Student: The target is a bacterial TerD domain-containing protein: MAEVTLKKKITLRKKQEECAFTFSGKLKVKLLWNSPTDLDLCIFFKKKDGEVGGVFSNEYRGRKSDLGALDKFPFMLHLGDNKEPSEGGEETEQINVANLDEIDTAYVCIINYNAAIEQLDITYADEGGRVELQSDSGDYLEVLADAKETGHVYCVCSIKNNGGSYALKNESRVMDLGTAFDEIPGFAIICNE
The starting minibinder is: MTDAERKARIKSLKAAIREVKKEARVVREAFIATGYRDVKLFSELISIKQVLGELYNQLDDAQ

Structure prediction before any mutation:
């Protein structure tokens, strides 16, 4: 008699809270929020060899390659308009991850581009946002994007590669654009040629 | 479109791409010199990059 395998839901609520996870198949990284605000989901990363990169909207550089690919490096693909429909009409953005084998640390970030260029004071808590990580073989992981600080770039969580497993950490870092360029590995690629 | 017309289009697109890349470099260097703090320069850089991306799309379509 086969036993039913139950998937657990793990929610990281507090800054610096961590959990370990593994996945096989595709890891779906979703940003969900409850407002018409135009939020961009991005993943910036540092590779094991020290090189940096990112997967982000092709609106920044006009390049489809910024969306990534599942079948070649970075093995991450920003879905743009091809994302899965949200249940209940929430706004969504989605990046699918095939593997993180070459990655040392990935940073899951939200950018409010319009607020940044208009220098608007915004708080992400008002957007009702969260990041979900889910695969067919793993637990359902959730990080609340509910920081109360004002800012234009929100590093919600990071994924550290521990050589056989991953650590998901609630970073809860809200920053202005300049600080993100200085401190998030790979973020500066947005302004590269 | 004839082969001659296609080749002339490709040459024109490559020339336009070179000129837009020069403009992007000037603005990018100015933005970096502010420590990534001048958001008007950042917005200008993004606008130039969008033009460049469109030119690359047109070049790909012509080839």
């Amino acid at each position: 008699m086969a036993e039913v395998t139950l998937k657990k839901k793990i929610t990281l609520r507090k800054k610096q809270e961590e959990c370990a996870f593994t996945f096989s198949g595709k890891l779906k990284v979703k940003l969900l929020w409850n407002s018409p605000t135009d939020l961009d989901l991005c993943i910036f990363f540092k590779k094991k060899d020290g090189e940096v990169g990112g997967v982000f909207s092709n609106e920044y550089r006009g390049r489809k390659s910024d969306l990534g690919a599942l079948d070649k490096f970075p093995f991450m693909l920003h879905l743009g308009d091809n994302k899965e429909p949200s249940e209940g009409g929430e706004e969504t953005e989605q990046i699918n991850v095939a593997n993180l084998d070459e990655i040392d640390t990935a940073y899951v970030c939200i950018i409010n581009y319009n607020a940044a260029i208009e220098q608007l004071d915004i708080t992400y808590a008002d957007e009702g946002g969260r990041v979900e990580l889910q695969s067919d073989s793993g637990d359902y992981l959730e990080v609340l994007a509910d920081a109360k600080e004002t800012g234009h770039v929100y590093c919600v969580c990071s994924i550290k590669n521990n050589g056989g497993s991953y650590a998901l950490k609630n970073e809860s870092r809200v920053m202005d654009l300049g600080t993100a360029f200085d401190e998030i590995p790979g973020f500066a690629i947005i302004c590269n040629e | 479109m004839t082969d001659a017309e296609r080749k002339a289009r490709i040459k024109s697109l490559k020339a336009a791409i070179r000129e837009v890349k020069k403009e992007a470099r000037v603005v990018r260097e100015a933005f970096i010199a502010t420590g990534y703090r001048d958001v008007k320069l950042f917005s200008e850089l993004i606008s130039i990059k969008q033009v460049l991306g469109e030119l690359y799309n047109q070049l790909d379509d012509a080839q």

Tutor: Every structure and outcome here comes from computation, and none is measured in an experiment.

Student: The binder's Tyr36 rests on target Phe181, Phe42 on target Tyr113, Leu177, Phe181 and Ile190, and Ile46 on target Tyr60 and Tyr113. How would tyrosine 36 to methionine, phenylalanine 42 to tyrosine and isoleucine 46 to aspartate change the interaction?

Tutor: They are predicted to weaken it greatly, leaving no reliable pose. Burying a hydroxyl and a charge against hydrophobic residues is probably costly, though no single mutation can be blamed.

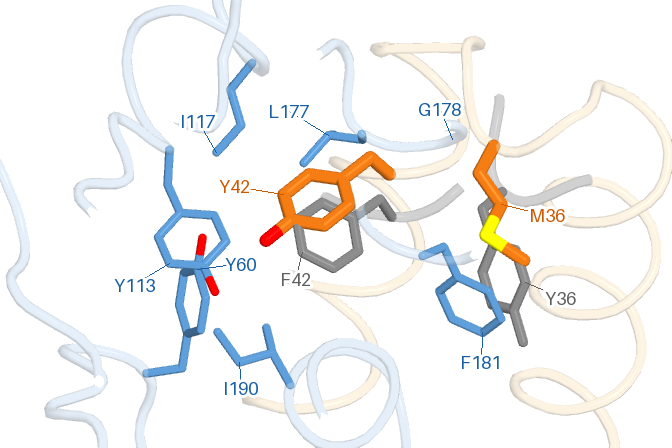
Phenylalanine 42 to tyrosine and tyrosine 36 to methionine, with old side chains gray, new ones orange and target residues, including Tyr113 and Phe181, blue. Here and below, any dashes link polar atoms that lie close in one sampled model; the text follows the consensus of the predictions, so the two can differ.

Student: Binder Arg37 contacts target Gly178 and Asp182, Lys49 meets target Arg61, Cys191 and Asn192, and Gln50 hydrogen-bonds to the target's Glu59 backbone. Do arginine 37 to serine, lysine 49 to tyrosine and glutamine 50 to lysine strengthen or weaken binding?

Tutor: Neither; predicted binding stays about the same, so the starting design remains the incumbent. Ser37 loses the salt bridge to target Asp182, and Lys50 only grazes the surface. Tyr49 hydrogen-bonds to the target backbone from Cys191 to Glu193, which may offset those losses.

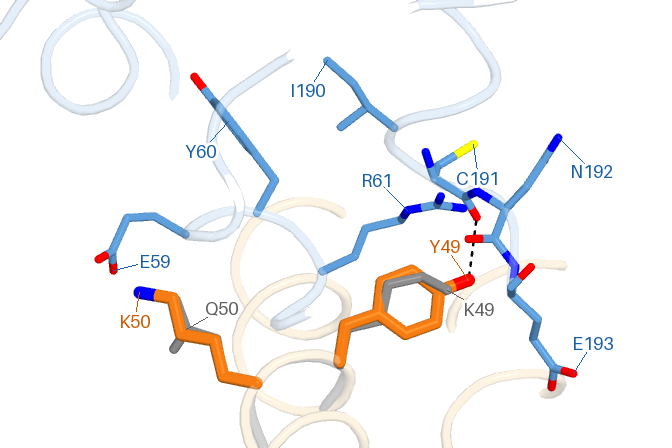
Lysine 49 to tyrosine and glutamine 50 to lysine, near target Glu59, Arg61 and Cys191.

Student: Binder Phe42 sits among target Tyr113, Leu177, Phe181 and Ile190. How does binding shift, if at all, with phenylalanine 42 to glycine?

Tutor: It shifts sharply downward in the prediction, and the binder cannot be placed with confidence. Glycine likely leaves that hydrophobic pocket empty and may also loosen the binder's second helix.

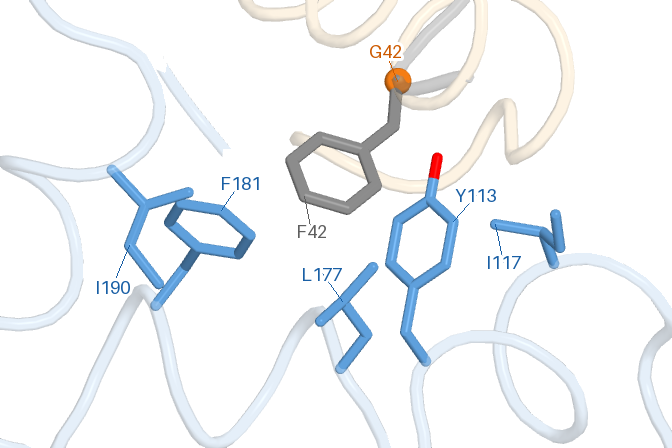
Phenylalanine 42 to glycine, laid onto the earlier pose, with target Tyr113, Leu177 and Phe181.

Student: Binder Arg28 hydrogen-bonds to target Cys191 and Asn192, Val39 touches target Ile117 and Gln119, and Ile46 meets target Tyr60 and Tyr113. Briefly: arginine 28 to tyrosine, valine 39 to threonine, isoleucine 46 to valine, and binding?

Tutor: Predicted binding is impaired, and the pose is uncertain. Losing arginine's hydrogen bonds, adding polarity at 39 and shortening 46 could each contribute.

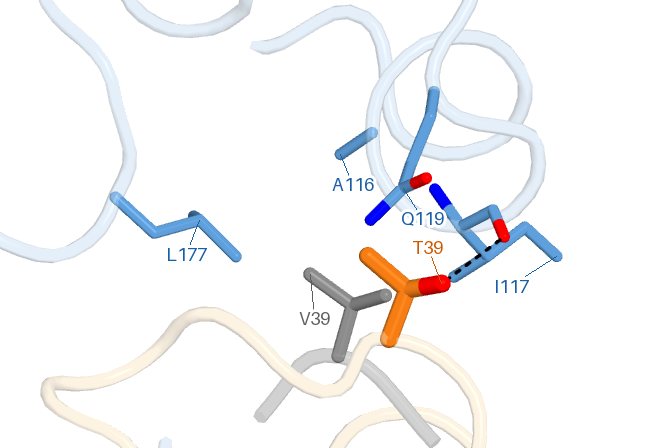
Valine 39 to threonine, beside target Ile117 and Gln119.

Student: I'm thinking about glutamine 50 to histidine, where the binder hydrogen-bonds to the target's Glu59 backbone. Worth it?

Tutor: Probably not in this design; binding is predicted to fall. His50 keeps that hydrogen bond and also leans on Glu59, so the contacts don't explain the drop.

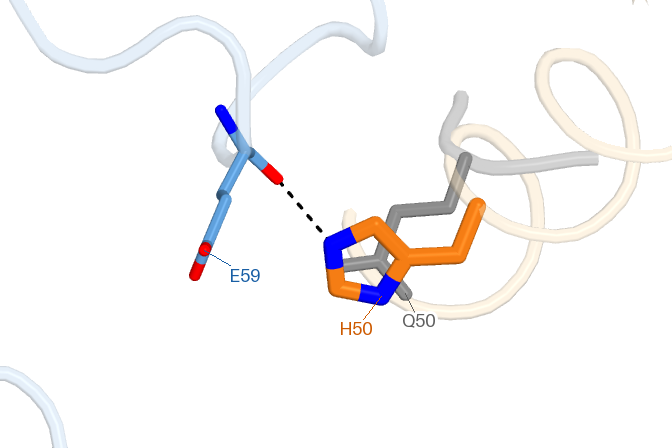
Glutamine 50 to histidine, beside target Glu59.

Student: Binder Arg28 bonds to target Cys191 and Asn192, Tyr36 lies against target Phe181, and Gly53 brushes target Gly62. With arginine 28 to isoleucine, tyrosine 36 to isoleucine and glycine 53 to asparagine, does the variant hold on more tightly?

Tutor: Seemingly not; its predicted grip loosens greatly, and no dependable pose emerges. Isoleucine supplies neither arginine's hydrogen bonds nor tyrosine's flat ring, and asparagine might crowd the target, but these effects can't be separated.

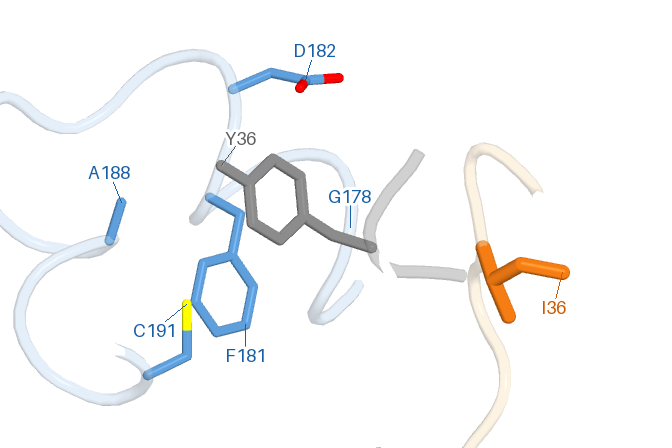
Tyrosine 36 to isoleucine, laid onto the earlier pose, near target Phe181 and Asp182.

Student: Binder Ser43 sits against target Ile117. How would serine 43 to tyrosine change the interaction?

Tutor: It is expected to weaken it. The pose is too uncertain to read contacts from, but a large ring may not fit where serine does.

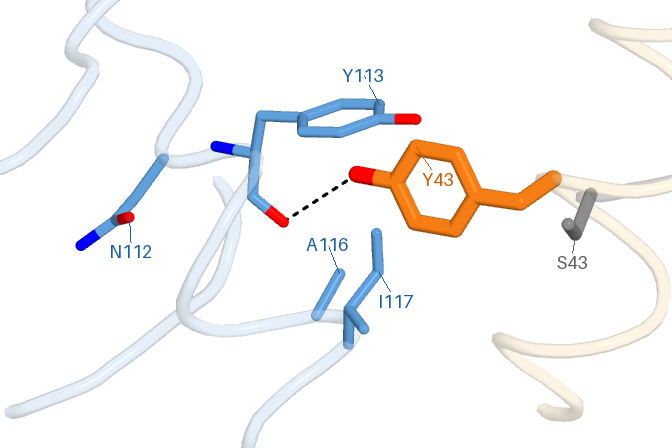
Serine 43 to tyrosine, near target Tyr113 and Ile117.

Student: Binder Lys49 lies along target Arg61 and Cys191 and hydrogen-bonds to the Asn192 backbone. Is lysine 49 to glutamate predicted to strengthen or weaken binding?

Tutor: Predicted to strengthen it, and this variant becomes the incumbent. Glu49 still touches target Arg61 and forms a salt bridge with Arg63. A negative charge probably suits those arginines better than a positive one. Binder Arg28 also settles against target Glu193, though it comes near the like charge of Arg63.

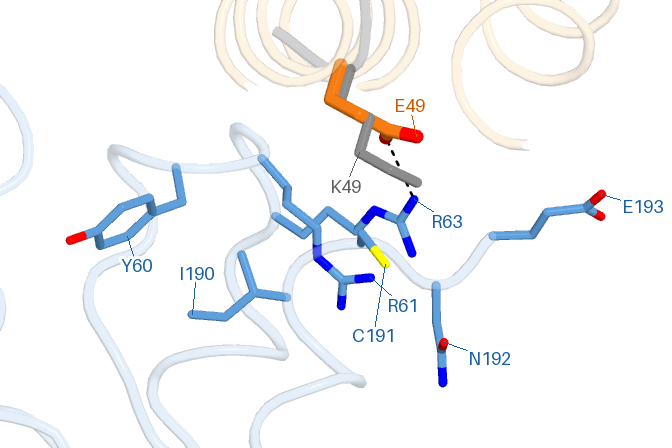
Lysine 49 to glutamate, with target Arg61, Arg63 and Cys191.

Student: Binder Ala24 has no steady partner, Arg37 engages target Gly178 and Asp182, and Val39 meets target Ile117 and Gln119. Can you tell me how binding shifts with alanine 24 to leucine, arginine 37 to lysine and valine 39 to leucine?

Tutor: Computed binding shifts far downward, with no trustworthy pose. Charge and hydrophobic character are conserved, so shape may matter: lysine lacks arginine's broad hydrogen-bonding group, and both leucines add bulk.

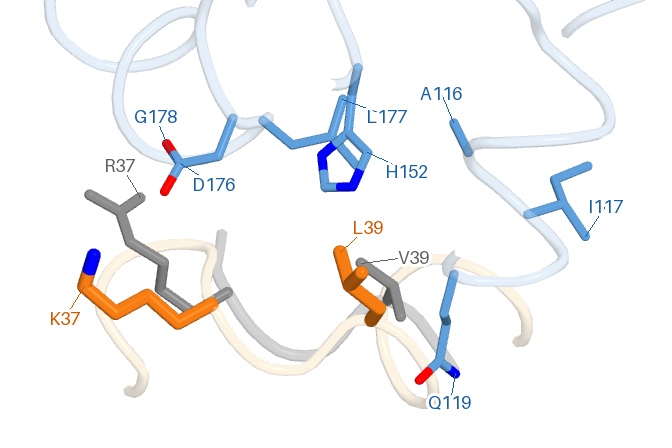
Valine 39 to leucine and arginine 37 to lysine, near target Ile117, Gln119 and Gly178.

Student: Binder Arg37 pairs with target Asp182, Ser43 touches target Ile117, and Glu49 pairs with target Arg63. Briefly: arginine 37 to histidine, serine 43 to methionine, glutamate 49 to tyrosine, and binding?

Tutor: They severely impair predicted binding. His37 only skims target Asp176, Met43 reaches target Tyr113, and Tyr49 meets target Cys191 and Asn192. Both salt bridges vanish, as does binder Tyr36's contact with target Cys191, and the new contacts apparently cannot compensate.

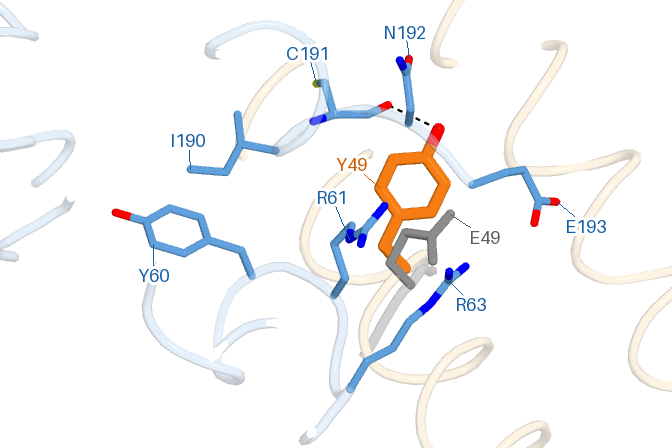
Glutamate 49 to tyrosine, with target Arg63, Cys191 and Asn192.

Student: I'm considering valine 39 to methionine, where the binder touches target Ile117 and Gln119. Worth it?

Tutor: Probably not here; binding is predicted to fall. Met39 keeps target Gln119 but trades Ile117 for Leu177, while binder Phe42 picks up Ile117. Compact valine may fit this arrangement better, though the contacts give no clear cause.

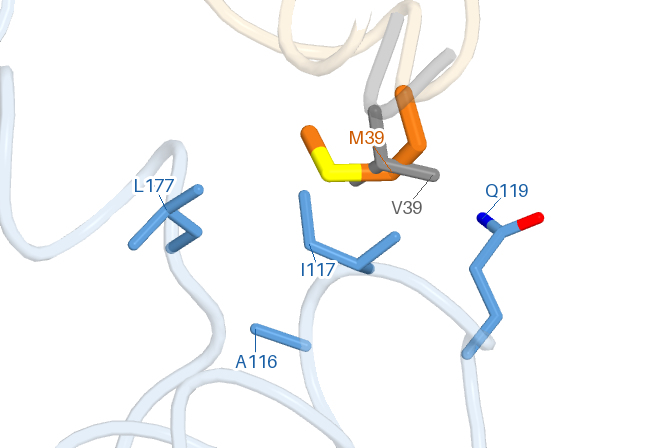
Valine 39 to methionine, among target Ile117, Gln119 and Leu177.

Student: Binder Arg28 contacts target Cys191 through Glu193, Ser43 meets target Ile117, and Gln50 bonds to target Glu59. Do arginine 28 to alanine, serine 43 to glutamine and glutamine 50 to glutamate give a tighter hold?

Tutor: Seemingly not; the modelled grip is far looser and the placement unreliable. Alanine likely cannot reach the target's tail, glutamine may crowd position 43, and glutamate could repel target Glu59.

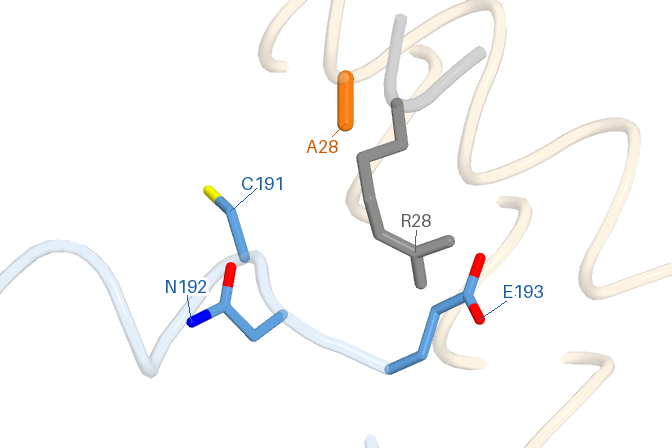
Arginine 28 to alanine, beside target Cys191, Asn192 and Glu193.

Student: Binder Ile46 nestles against target Tyr60 and Tyr113. How would isoleucine 46 to phenylalanine change the interaction?

Tutor: It would weaken it, by the prediction. Phe46 keeps both tyrosines and reaches target Ile117, which binder Phe42 also gains and Val39 loses. The larger ring may disturb its neighbours' fit.

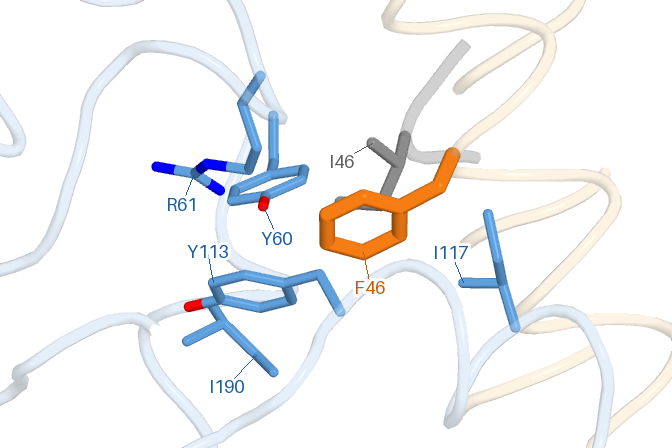
Isoleucine 46 to phenylalanine, with target Tyr60, Tyr113 and Ile117.

Student: Binder Tyr36 touches target Phe181 and Cys191, Phe42 fills the hydrophobic pocket, and Gly53 grazes target Arg61 and Gly62. Do tyrosine 36 to phenylalanine, phenylalanine 42 to leucine and glycine 53 to serine strengthen or weaken binding?

Tutor: They are predicted to weaken it greatly, without a convincing pose. Leucine may underfill the pocket, though the hydroxyl lost at 36 or the side chain added at 53 could also matter.

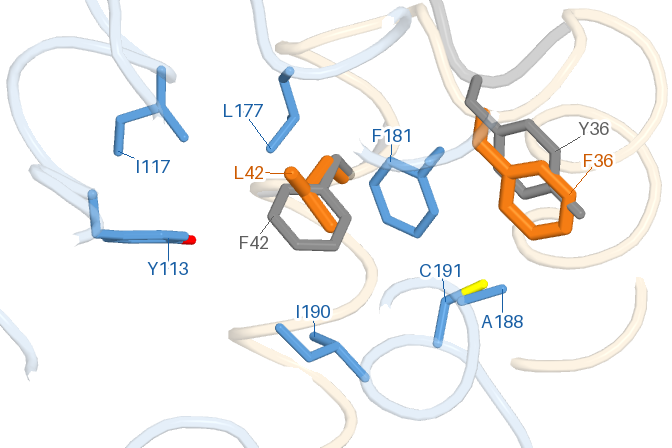
Tyrosine 36 to phenylalanine and phenylalanine 42 to leucine, laid onto the earlier pose, with target Tyr113, Phe181 and Cys191.

Student: Binder Val39 meets target Ile117 and Gln119, Glu49 meets target Arg61 and Arg63, and Gln50 bonds to target Glu59. How does binding shift, if at all, with valine 39 to methionine, glutamate 49 to leucine and glutamine 50 to histidine?

Tutor: Predicted binding shifts far upward, and all three mutations pass into the new incumbent. Met39 touches target Gln119, and Leu49 lies against target Cys191 and Glu193. His50 hydrogen-bonds to the target's Glu59 and Tyr60 backbones and rests along Tyr60 to Gly62. Binder Arg28 loses its bond to target Cys191 but escapes Arg63's like charge.

Met39 and His50 each lower predicted binding alone, so Leu49 may allow a fit that suits them. No variant isolates that mutation, however, and the credit belongs to the combination.

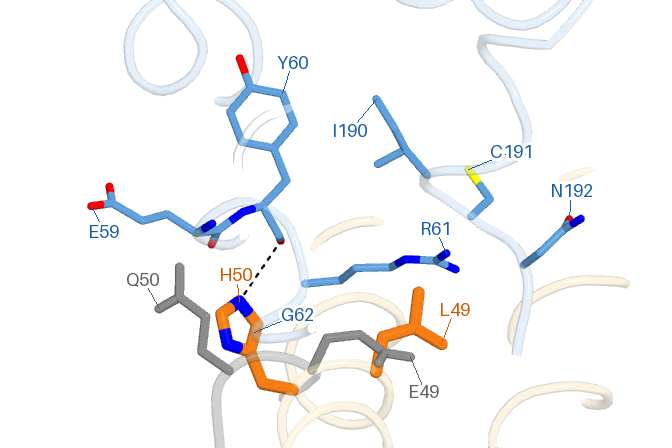
Glutamate 49 to leucine and glutamine 50 to histidine, with target Glu59, Tyr60 and Cys191.

Student: What about leucine 49 to histidine, where the binder now touches target Cys191 and Glu193? Worth it?

Tutor: Probably not; a loss of binding is predicted. His49 hydrogen-bonds to the target's Ile190 and Cys191 backbones, and binder Met39 and Phe42 gain contacts, but Tyr36 loses target Asp182, Ala188 and Cys191. The binder may be tilting at that loop's expense.

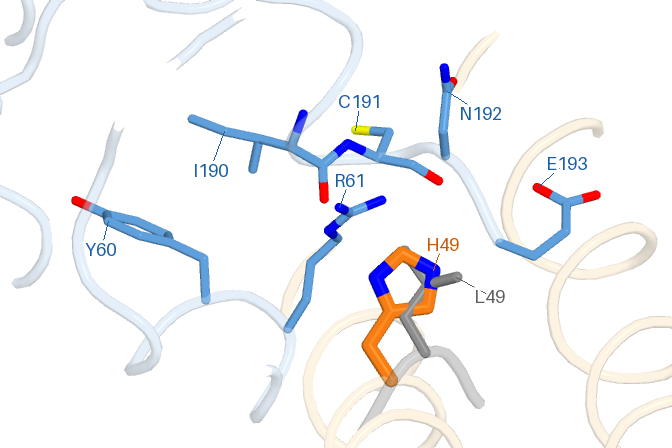
Leucine 49 to histidine, near target Arg61, Ile190 and Cys191.

Student: Which design is best overall?

Tutor: The one that differs from the start by valine 39 to methionine, lysine 49 to leucine and glutamine 50 to histidine. It has a confidently modelled interface and far better predicted binding: MTDAERKARIKSLKAAIREVKKEARVVREAFIATGYRDMKLFSELISILHVLGELYNQLDDAQ

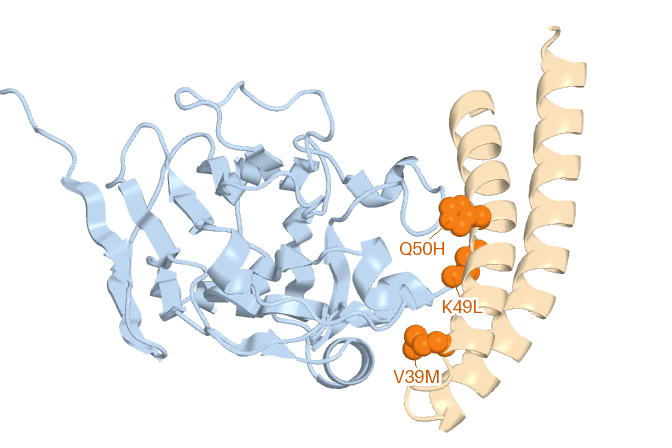
The final complex, with the target pale blue, the binder pale orange and side chains that differ from the start as orange spheres.

Student: What does this target want from a binder?

Tutor: The predictions favor a hydrophobic centre, with binder Phe31, Tyr36, Phe42 and Leu45 covering the patch around target Phe181 and Cys191. Of these, Phe42 has the most direct support. Around them, positive side chains meet acidic ones: binder Arg25 and Arg28 pair with target Glu193, and binder Arg37 with target Asp176.

At binder position 49, glutamate is preferred to lysine, but the best result has leucine there, together with Met39 and with His50 against the target's Glu59 to Gly62 loop.

The predictions disfavor stripping the ring from position 42, putting aromatic rings at 43 or 46, and introducing Met39 or His50 alone. They seem to reward side chains that fit together more than extra contacts at any one position.